# A nanobody interface on the helices of GrpE

The target is the bacterial nucleotide exchange factor GrpE: MGDSGEGLIDADSRIQERMEELERERKKRHGKTVRDPEKVRAYESLKLARKELEAQLAATTNDRRRTQLNQAIAEVDKRIAEASAALDS

The starting binder is a nanobody (VHH): EVQLVESGGGLVQPGRSLTLSCAASGFTLSFFRMGWYRQAPGKQRELVAAIIINIGSYADSVKGRFTISRDNAKNSIYLQMNSLRPEDTALYYCARLELGRGGYEPAYWGQGTQVTVSS

Backbone model:
């Protein structure tokens, strides 16, 4: 999956790999339930938010800003776990 | 159904403050990137502020004067507008942002609330 924006591809590739993994898991369980599109959008929104917060964290050396960003990343990880669980129920 | 309802607009004098509110229904607001946009007469809508988790970002024209915040218990976001200027006069919209082809794009809008700053 080559692209000329290679640095951004690496970050996007990790998100894409996770999304592909989730799709494979969904296909294995697809005959059980149909996923709610709104819950999928919520999950995807949180995954993208995490990537953006990590990029902001990498771009700053300000200690207060880094503390705020780490707290936000921890919160988004909690919400990702909640959203992921809701997809499978 | 996803709905966004803005309120809090009005007519105020330059230098005064207003707080806009946006109540969301049909989804959990804290799972999404949210934004405030504004549209002045004869101009295109422009992003004023956005919030992701508790991290806000702002257009240069409002930085230091406007603050975006969120109340998860009320499923709402707010825009605190201080030191208002006549050029802040606009219809203000709340939006849920989603990733589109060219980056984050508004996917849902409210109907807007008018802010008029005039002597």
């Amino acid at each position: 999956m080559g692209d000329s924006g290679e640095g951004l591809i690496d970050a996007d590739s990790r998100i894409q790999e996770r999304m592909e993994e989730l799709e494979r898991e969904r296909k294995k369980r697809h005959g059980k339930t149909v996923r709610d599109p709104e819950k999928v959008r919520a999950y995807e929104s949180l995954k993208l938010a995490r990537k953006e917060l990590e990029a902001q964290l990498a771009a700053t050396t300000n200690d207060r800003r880094r503390t705020q960003l780490n707290q936000a990343i921890a919160e988004v990880d909690k919400r990702i776990a909640e959203a992921s669980a809701a997809l499978d129920s | 159904e996803v709905q966004l309802v803005e309120s809090g607009g009005g007519l105020v004098q330059p230098g005064r403050s207003l707080t806009l509110s946006c109540a969301a229904s049909g989804f959990t607001l804290s799972f999404f990137r949210m934004g405030w946009y504004r549209q002045a007469p004869g101009k295109q809508r422009e992003l004023v502020a956005a919030i992701i988790i508790n991290i806000g970002s702002y257009a240069d024209s409002v930085k230091g004067r406007f603050t975006i915040s969120r109340d998860n218990a009320k499923n709402s976001i707010y825009l605190q507008m201080n030191s208002l200027r006549p050029e802040d006069t606009a219809l203000y919209y709340c939006a849920r942002l989603e990733l589109g082809r060219g980056g984050y794009e508004p996917a849902y809008w409210g109907q807007g609330t008018q802010v008029t700053v005039s002597s």

The site lies mainly on helices, where the target's Ala42, Leu46, Leu48, Ala49, Leu53, Leu69, Ala72 and Val76 provide nonpolar surface among charged residues. The binder covers it with Phe31 and Phe32 of CDR1, Ile52, Ile53 and Ile55 of CDR2, and Leu99 of CDR3. Its Arg33 and Arg96 form salt bridges with target Glu52 and Glu38, respectively. Numbering runs sequentially along each chain and follows no antibody scheme. All structures and binding outcomes here are predictions, with no experimental measurement behind them.

## The CDR1 and CDR2 contacts

Round 1 makes the changes Ser30Glu/Ile55Lys in the binder, and computed binding goes down sharply. Ser30 originally grazes target Leu46 and Arg79, while Ile55 rests against target Leu53, Gln68, Leu69 and Ala72. The variant has no reliable pose. A charged lysine probably suits this largely nonpolar patch poorly, though the glutamate may contribute.

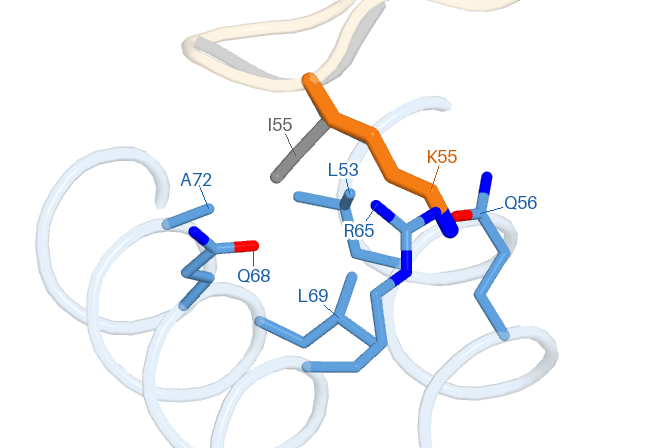
Ile55Lys is laid onto the earlier pose near target Leu53, Gln68, Leu69 and Ala72, with the old side chain gray, the new one orange and target residues blue. The close-ups each come from a single predicted structure, whose polar contacts are dashed; a bond that most other predictions lack is treated as absent in the text.

Phe31Ile/Leu99Tyr, in round 2, sends computed binding far down. In the starting design, Phe31 covers target Ala42, Leu46 and Arg79 and makes a backbone hydrogen bond to target Ser45, while Leu99 meets target Leu48. The variant cannot be placed with confidence, so lost aromatic surface and added CDR3 bulk are both possible causes.

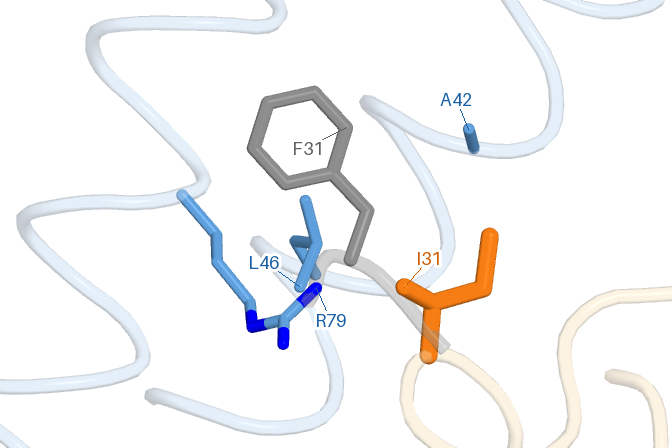
Phe31Ile is shown with target Ala42, Leu46 and Arg79.

With Arg33His alone in round 3, computed binding drops steeply. The arginine pairs with target Glu52, whereas histidine is shorter and mostly uncharged. The loss of reach or charge may matter, but the new pose is too uncertain to tell.

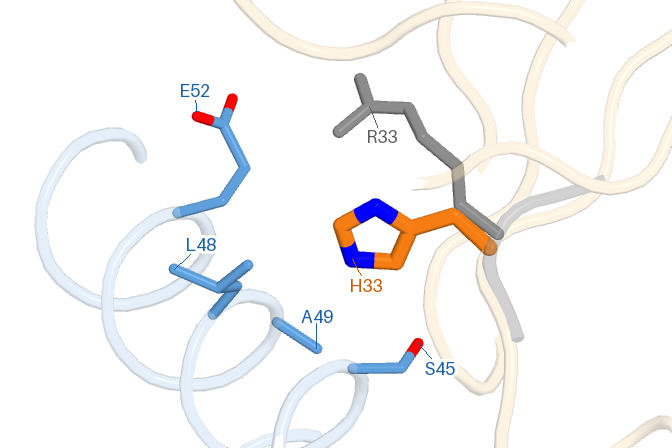
Arg33His appears beside target Ser45, Leu48, Ala49 and Glu52.

Round 4 introduces Phe27Lys/Ile55Asp, and computed binding falls far below that of the start, which remains the best design so far. No dependable pose emerges. Phe27 has only a light contact with target Glu38 to lose, so the likelier cause is a charge replacing Ile55 beside target Leu53 and Leu69. Neither change is isolated, however.

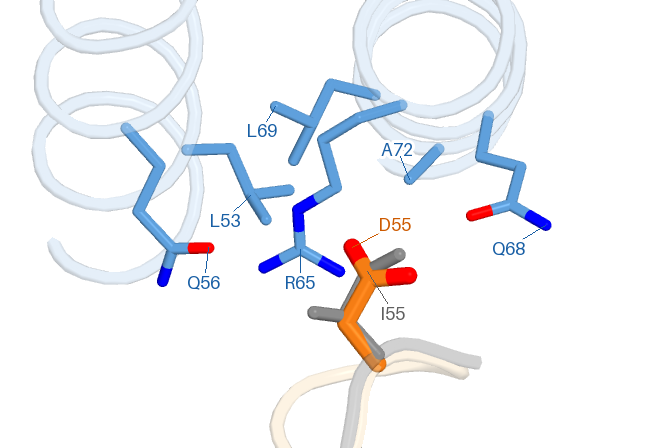
Ile55Asp is overlaid on the earlier pose among target Leu53, Gln68, Leu69 and Ala72.

## The CDR2 patch and the charged borders

In round 5, Asn54Ser/Ser57Asn raises computed binding. Neither original CDR2 residue holds a steady contact. Now Ser54 brushes target Gln68 and Ala72, Asn57 brushes target Arg65, and the binder's Ile53 also reaches target Leu53. The loop may settle more closely against the helices, through either change or both. The pair is carried forward in the best design so far.

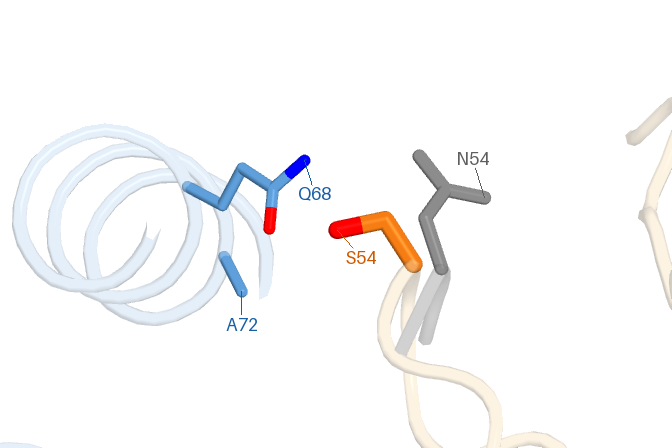
Asn54Ser is shown with target Gln68 and Ala72.

Computed binding goes down sharply with Glu98Asp in round 6. This CDR3 residue only grazes target Arg41, before and after. Elsewhere, binder Arg96 comes close to the similarly charged target Arg41, and binder Ile53 loses target Leu53. The shorter acid may disturb the loop, but these modest differences do not fully explain so large a fall.

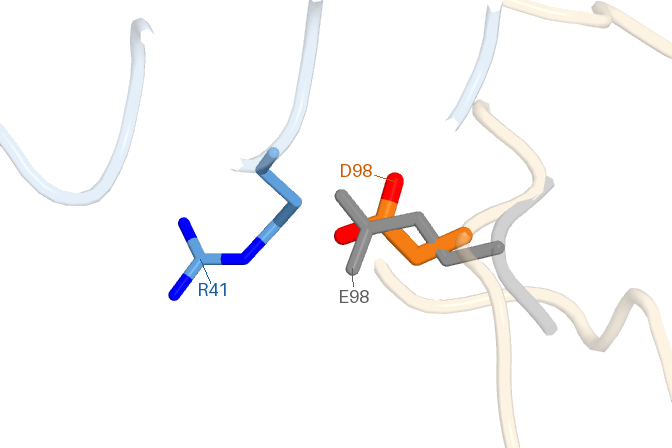
Glu98Asp appears next to target Arg41.

Round 7 combines Phe32Gln/Ile55Phe, with a large drop in computed binding. Phe32 previously lies against target Arg41, Ala42 and Ser45, and the variant has no trustworthy pose. Glutamine gives up a broad aromatic face, while phenylalanine at binder position 55 may be too bulky for the patch that isoleucine fills.

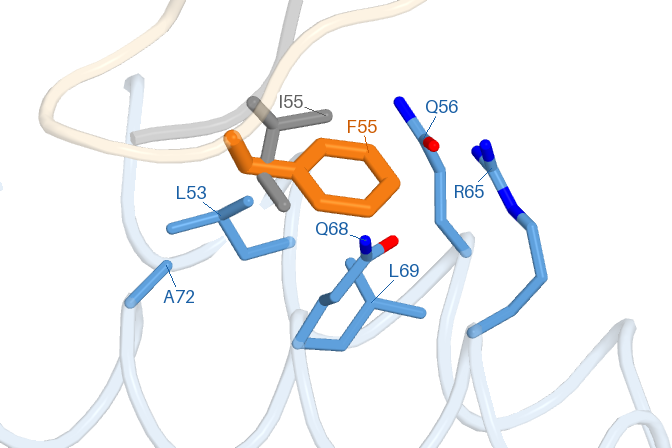
Ile55Phe is shown among target Leu53, Gln56, Arg65, Gln68, Leu69 and Ala72.

Arg33Tyr/Glu98Asp takes computed binding far down in round 8. Tyr33 trades the salt bridge to target Glu52 for faint contact with that residue and target Ser45. Asp98 forms a salt bridge with target Arg41 but also sits near the negative target Glu38. Although binder Tyr104 gains contacts, Phe31 and Phe32 lose theirs with target Ser45, and Ile53 parts from target Leu53. The new interactions apparently fail to offset these losses.

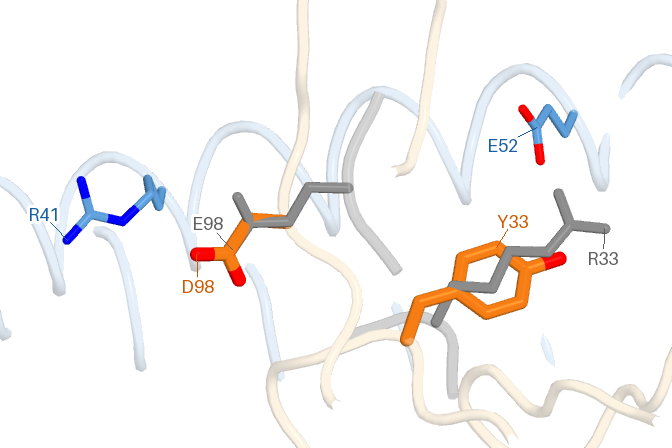
Arg33Tyr/Glu98Asp is shown with target Arg41 and Glu52.

In round 9, Ser30Asp/Ile53His lowers computed binding greatly. Asp30 turns a passing contact with target Arg79 into a salt bridge. However, where Ile53 touches target Leu53, Ala72, Glu75 and Val76, histidine keeps only Glu75 and Val76, and binder Arg96 approaches target Arg41. Lost nonpolar packing plausibly outweighs the added charge pair.

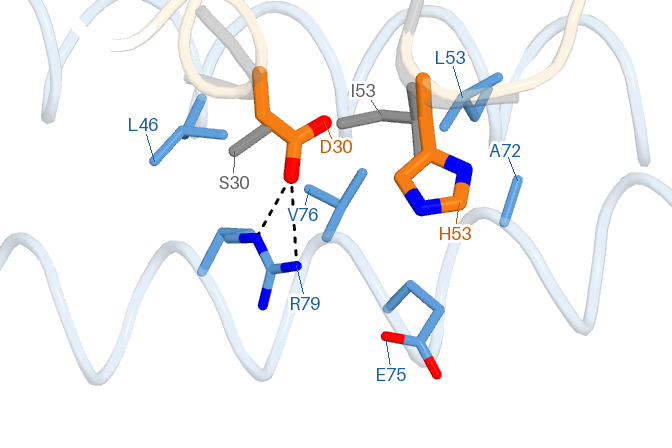
Ser30Asp/Ile53His appears with target Leu46, Leu53, Ala72, Glu75, Val76 and Arg79.

Round 10 tests Ile55Phe by itself, and computed binding goes down steeply. The ring lies against target Arg65, giving up isoleucine's contacts with target Leu53, Gln68, Leu69 and Ala72. Binder Ile53 also loses target Leu53, and Arg96 nears target Arg41. Together with the lysine and aspartate variants, this suggests that position 55 needs a compact shape as well as nonpolar character.

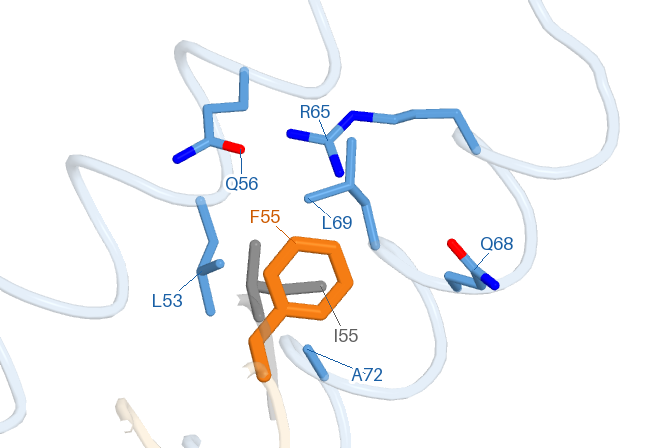
Ile55Phe is drawn with target Leu53, Arg65, Gln68, Leu69 and Ala72.

## CDR3 and the surface around target Ser45

Leu99Pro, in round 11, moves computed binding up. Leucine contacts only target Leu48, whereas proline sits against target Glu44, Ser45 and Leu48. Binder Tyr104 gains packing with target Leu48 and hydrogen bonds to the target backbone at Ser45 and Ala49, although Ile53 loses target Leu53. Proline restricts the backbone and may hold CDR3 in a shape that fits the helix. It joins Ser54 and Asn57 in the best design so far.

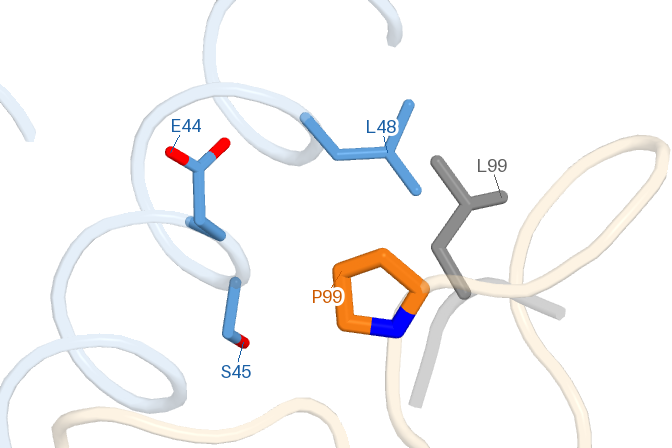
Leu99Pro is shown with target Glu44, Ser45 and Leu48, with the old binder laid onto the new pose.

Round 12 makes Tyr104Phe/Ala107Gly, and computed binding holds about level. Phenylalanine lacks the tyrosine's hydrogen bonds, yet keeps its packing with target Leu48 and Glu52 and also rests on target Ala49. Binder Ile52 gains target Leu53, and position 107 has no lasting contact in either form. The ring seems to matter more than the hydroxyl. Neither change is kept.

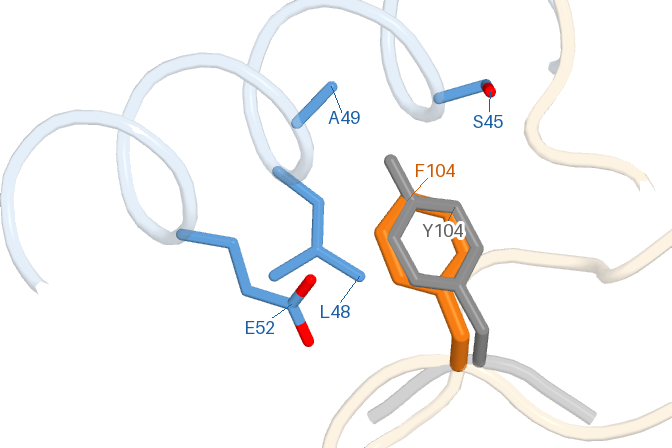
Tyr104Phe appears beside target Ser45, Leu48, Ala49 and Glu52.

With Phe27Asn/Tyr104Arg in round 13, computed binding falls sharply. Arg104 makes no stable contact in place of the tyrosine's, and Pro99 loses target Leu48. Asn27 lies more firmly against target Glu38, Ser30 gains a backbone hydrogen bond to target Arg79, and Ile52 adds target Glu52 and Leu53. Loss of the ring at 104 is the likelier cause, although Phe27Asn cannot be excluded.

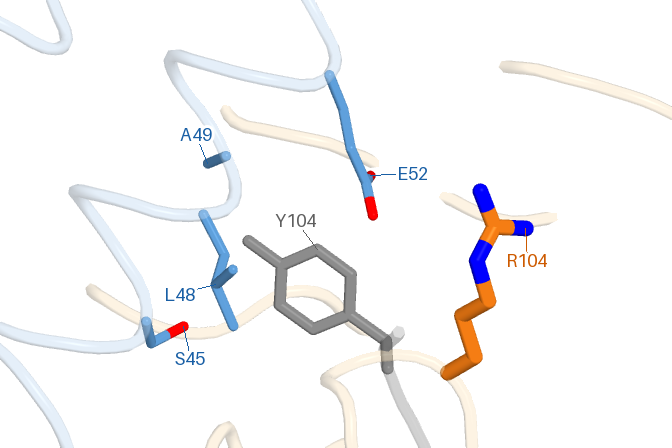
Tyr104Arg is shown with target Ser45, Leu48, Ala49 and Glu52.

Computed binding goes up in round 14 with Ser30Gly/Leu97Asn. Ser30 by now forms a hydrogen bond to target Arg79, and glycine only skims that residue and target Leu46. Asn97 lightly touches target Ser45, where leucine has no steady contact. The pose shifts, bringing binder Ile52 onto target Leu53 and Tyr104 onto target Ala49, and letting Asn57 hydrogen-bond to target Gln56. The salt bridge from Arg33 to target Glu52 is lost, so the benefit may come from the overall fit. Both changes enter the best design so far.

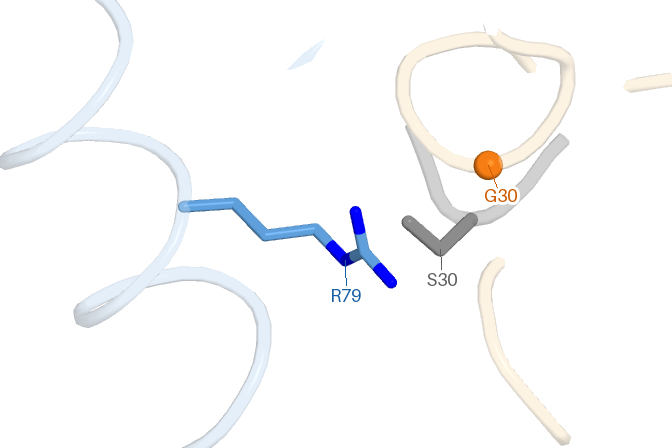
Ser30Gly appears next to target Arg79.

## The surface around target Ala49 and Glu52

Round 15 introduces Ile52His, and computed binding drops a long way. Binder Ile52 contacts target Ala49 and Leu53, while histidine contacts target Ala49 and Glu52 in a shifted pose. Binder Arg70 gains a salt bridge to target Glu75, but Ile55 leaves target Leu53, Asn57 loses its hydrogen bond, and Tyr104 loses its packing with target Ala49. A polar ring here appears to unsettle the neighboring contacts.

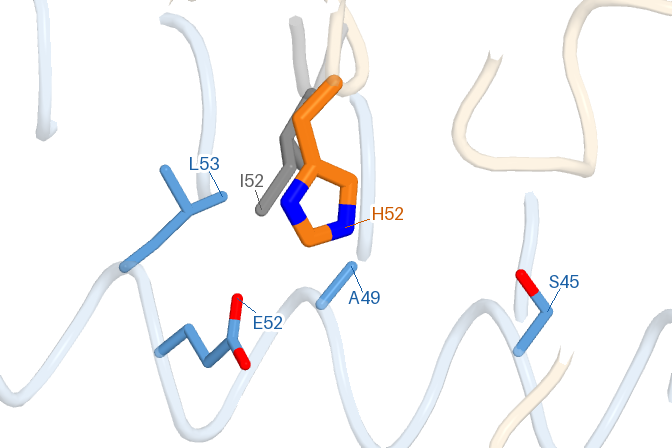
Ile52His is shown among target Ser45, Ala49, Glu52 and Leu53.

Tyr104Ile brings computed binding down in round 16. Isoleucine keeps target Leu48 but loses the hydrogen bonds and the packing with target Ala49 and Glu52. The pose moves, and binder Ile52 picks up target Glu52. A branched aliphatic side chain probably cannot span the surface that a flat ring covers.

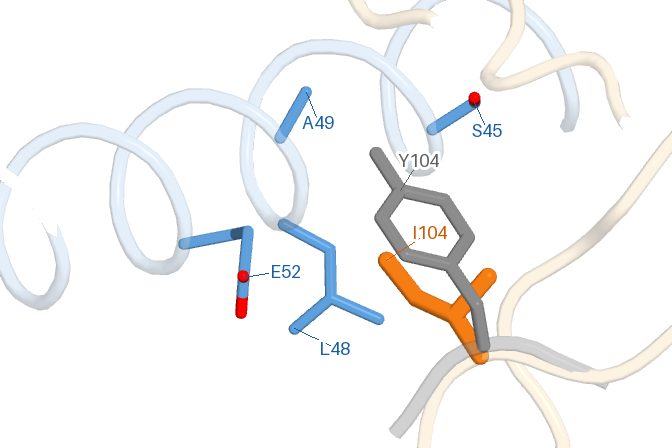
Tyr104Ile is drawn with target Ser45, Leu48, Ala49 and Glu52.

In round 17, Asn57Leu/Gly103Leu sends computed binding sharply down. Asn57's hydrogen bond to target Gln56 and Gly103's light touch on target Leu48 disappear, and neither leucine finds a steady partner. The altered pose restores the salt bridge from Arg33 to target Glu52, but Tyr104 loses target Leu48 and its hydrogen bonds to the target backbone. The missing amide, added bulk in CDR3, or both could be responsible.

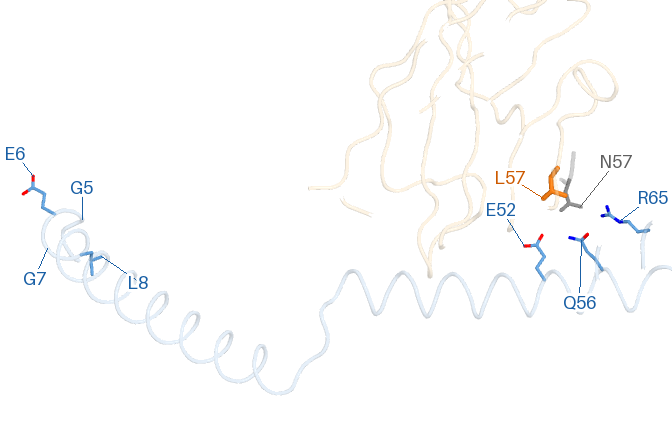
Asn57Leu appears with target Gly5 through Leu8, Glu52, Gln56 and Arg65.

Tyr104Phe/Glu105Arg leaves computed binding essentially unchanged in round 18. Phe104 retains the packing with target Leu48, Ala49 and Glu52 without the hydrogen bonds, while Arg105 gives up the glutamate's contact with target Ala11. This again points to the ring as the useful feature and suggests that the Ala11 contact adds little. The changes are not adopted.

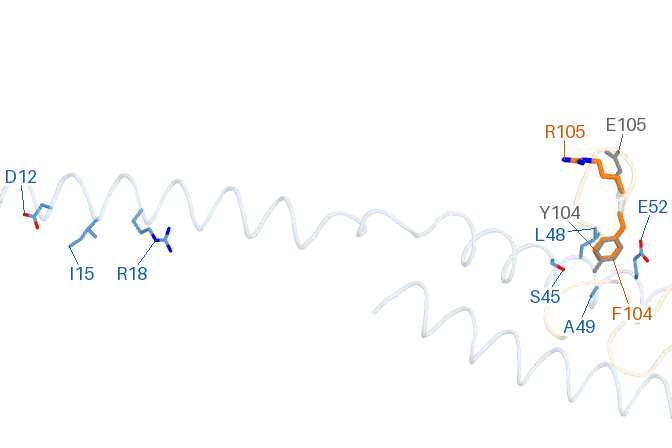
Tyr104Phe/Glu105Arg is shown with target Asp12, Ile15, Arg18, Ser45, Leu48, Ala49 and Glu52.

## The whole interface

The best design overall carries Ser30Gly/Asn54Ser/Ser57Asn/Leu97Asn/Leu99Pro. Its computed binding is far above that of the start, and its interface is predicted with confidence.

Its sequence is: EVQLVESGGGLVQPGRSLTLSCAASGFTLGFFRMGWYRQAPGKQRELVAAIIISIGNYADSVKGRFTISRDNAKNSIYLQMNSLRPEDTALYYCARNEPGRGGYEPAYWGQGTQVTVSS

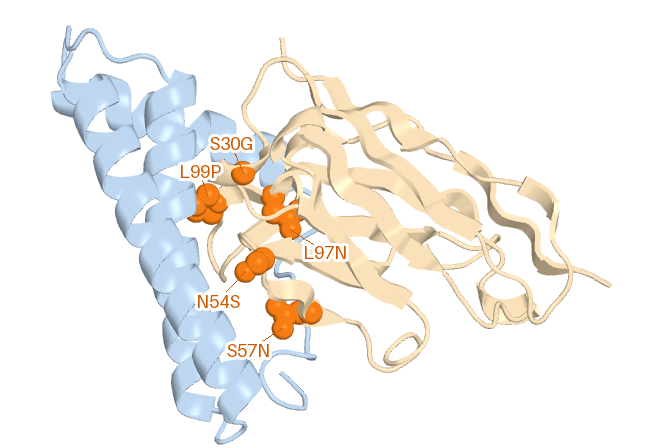
The final complex shows the target in pale blue and the binder in pale orange, with side chains that differ from the start as orange spheres.

The predictions favor a binder that closely covers the alanines and leucines of the GrpE helices. In CDR2, this means compact, branched nonpolar residues: Ile52 on target Ala49 and Leu53, Ile53 around target Ala72 and Val76, and Ile55 around target Leu53 and Leu69. Asn57 adds a polar contact with target Gln56. In CDR1, the aromatic Phe31 and Phe32 cover the area around target Ala42, although each is replaced only alongside another change. In CDR3, the predictions favor proline at 99 and an aromatic ring at 104, where tyrosine and phenylalanine appear about equal.

Around this core, binder Arg96 and Arg101 pair with target Glu38 and Glu21, and Pro106 meets target Ile15, though none is tested directly. The predictions argue against charge or a bulky ring at binder position 55, histidine at 52 and probably 53, a shorter acid at 98, and a nonaromatic residue at 104. They also favor keeping Arg33, even though its salt bridge is absent from the final pose. Across these rounds, they favor preserving close packing over gaining a salt bridge at its expense.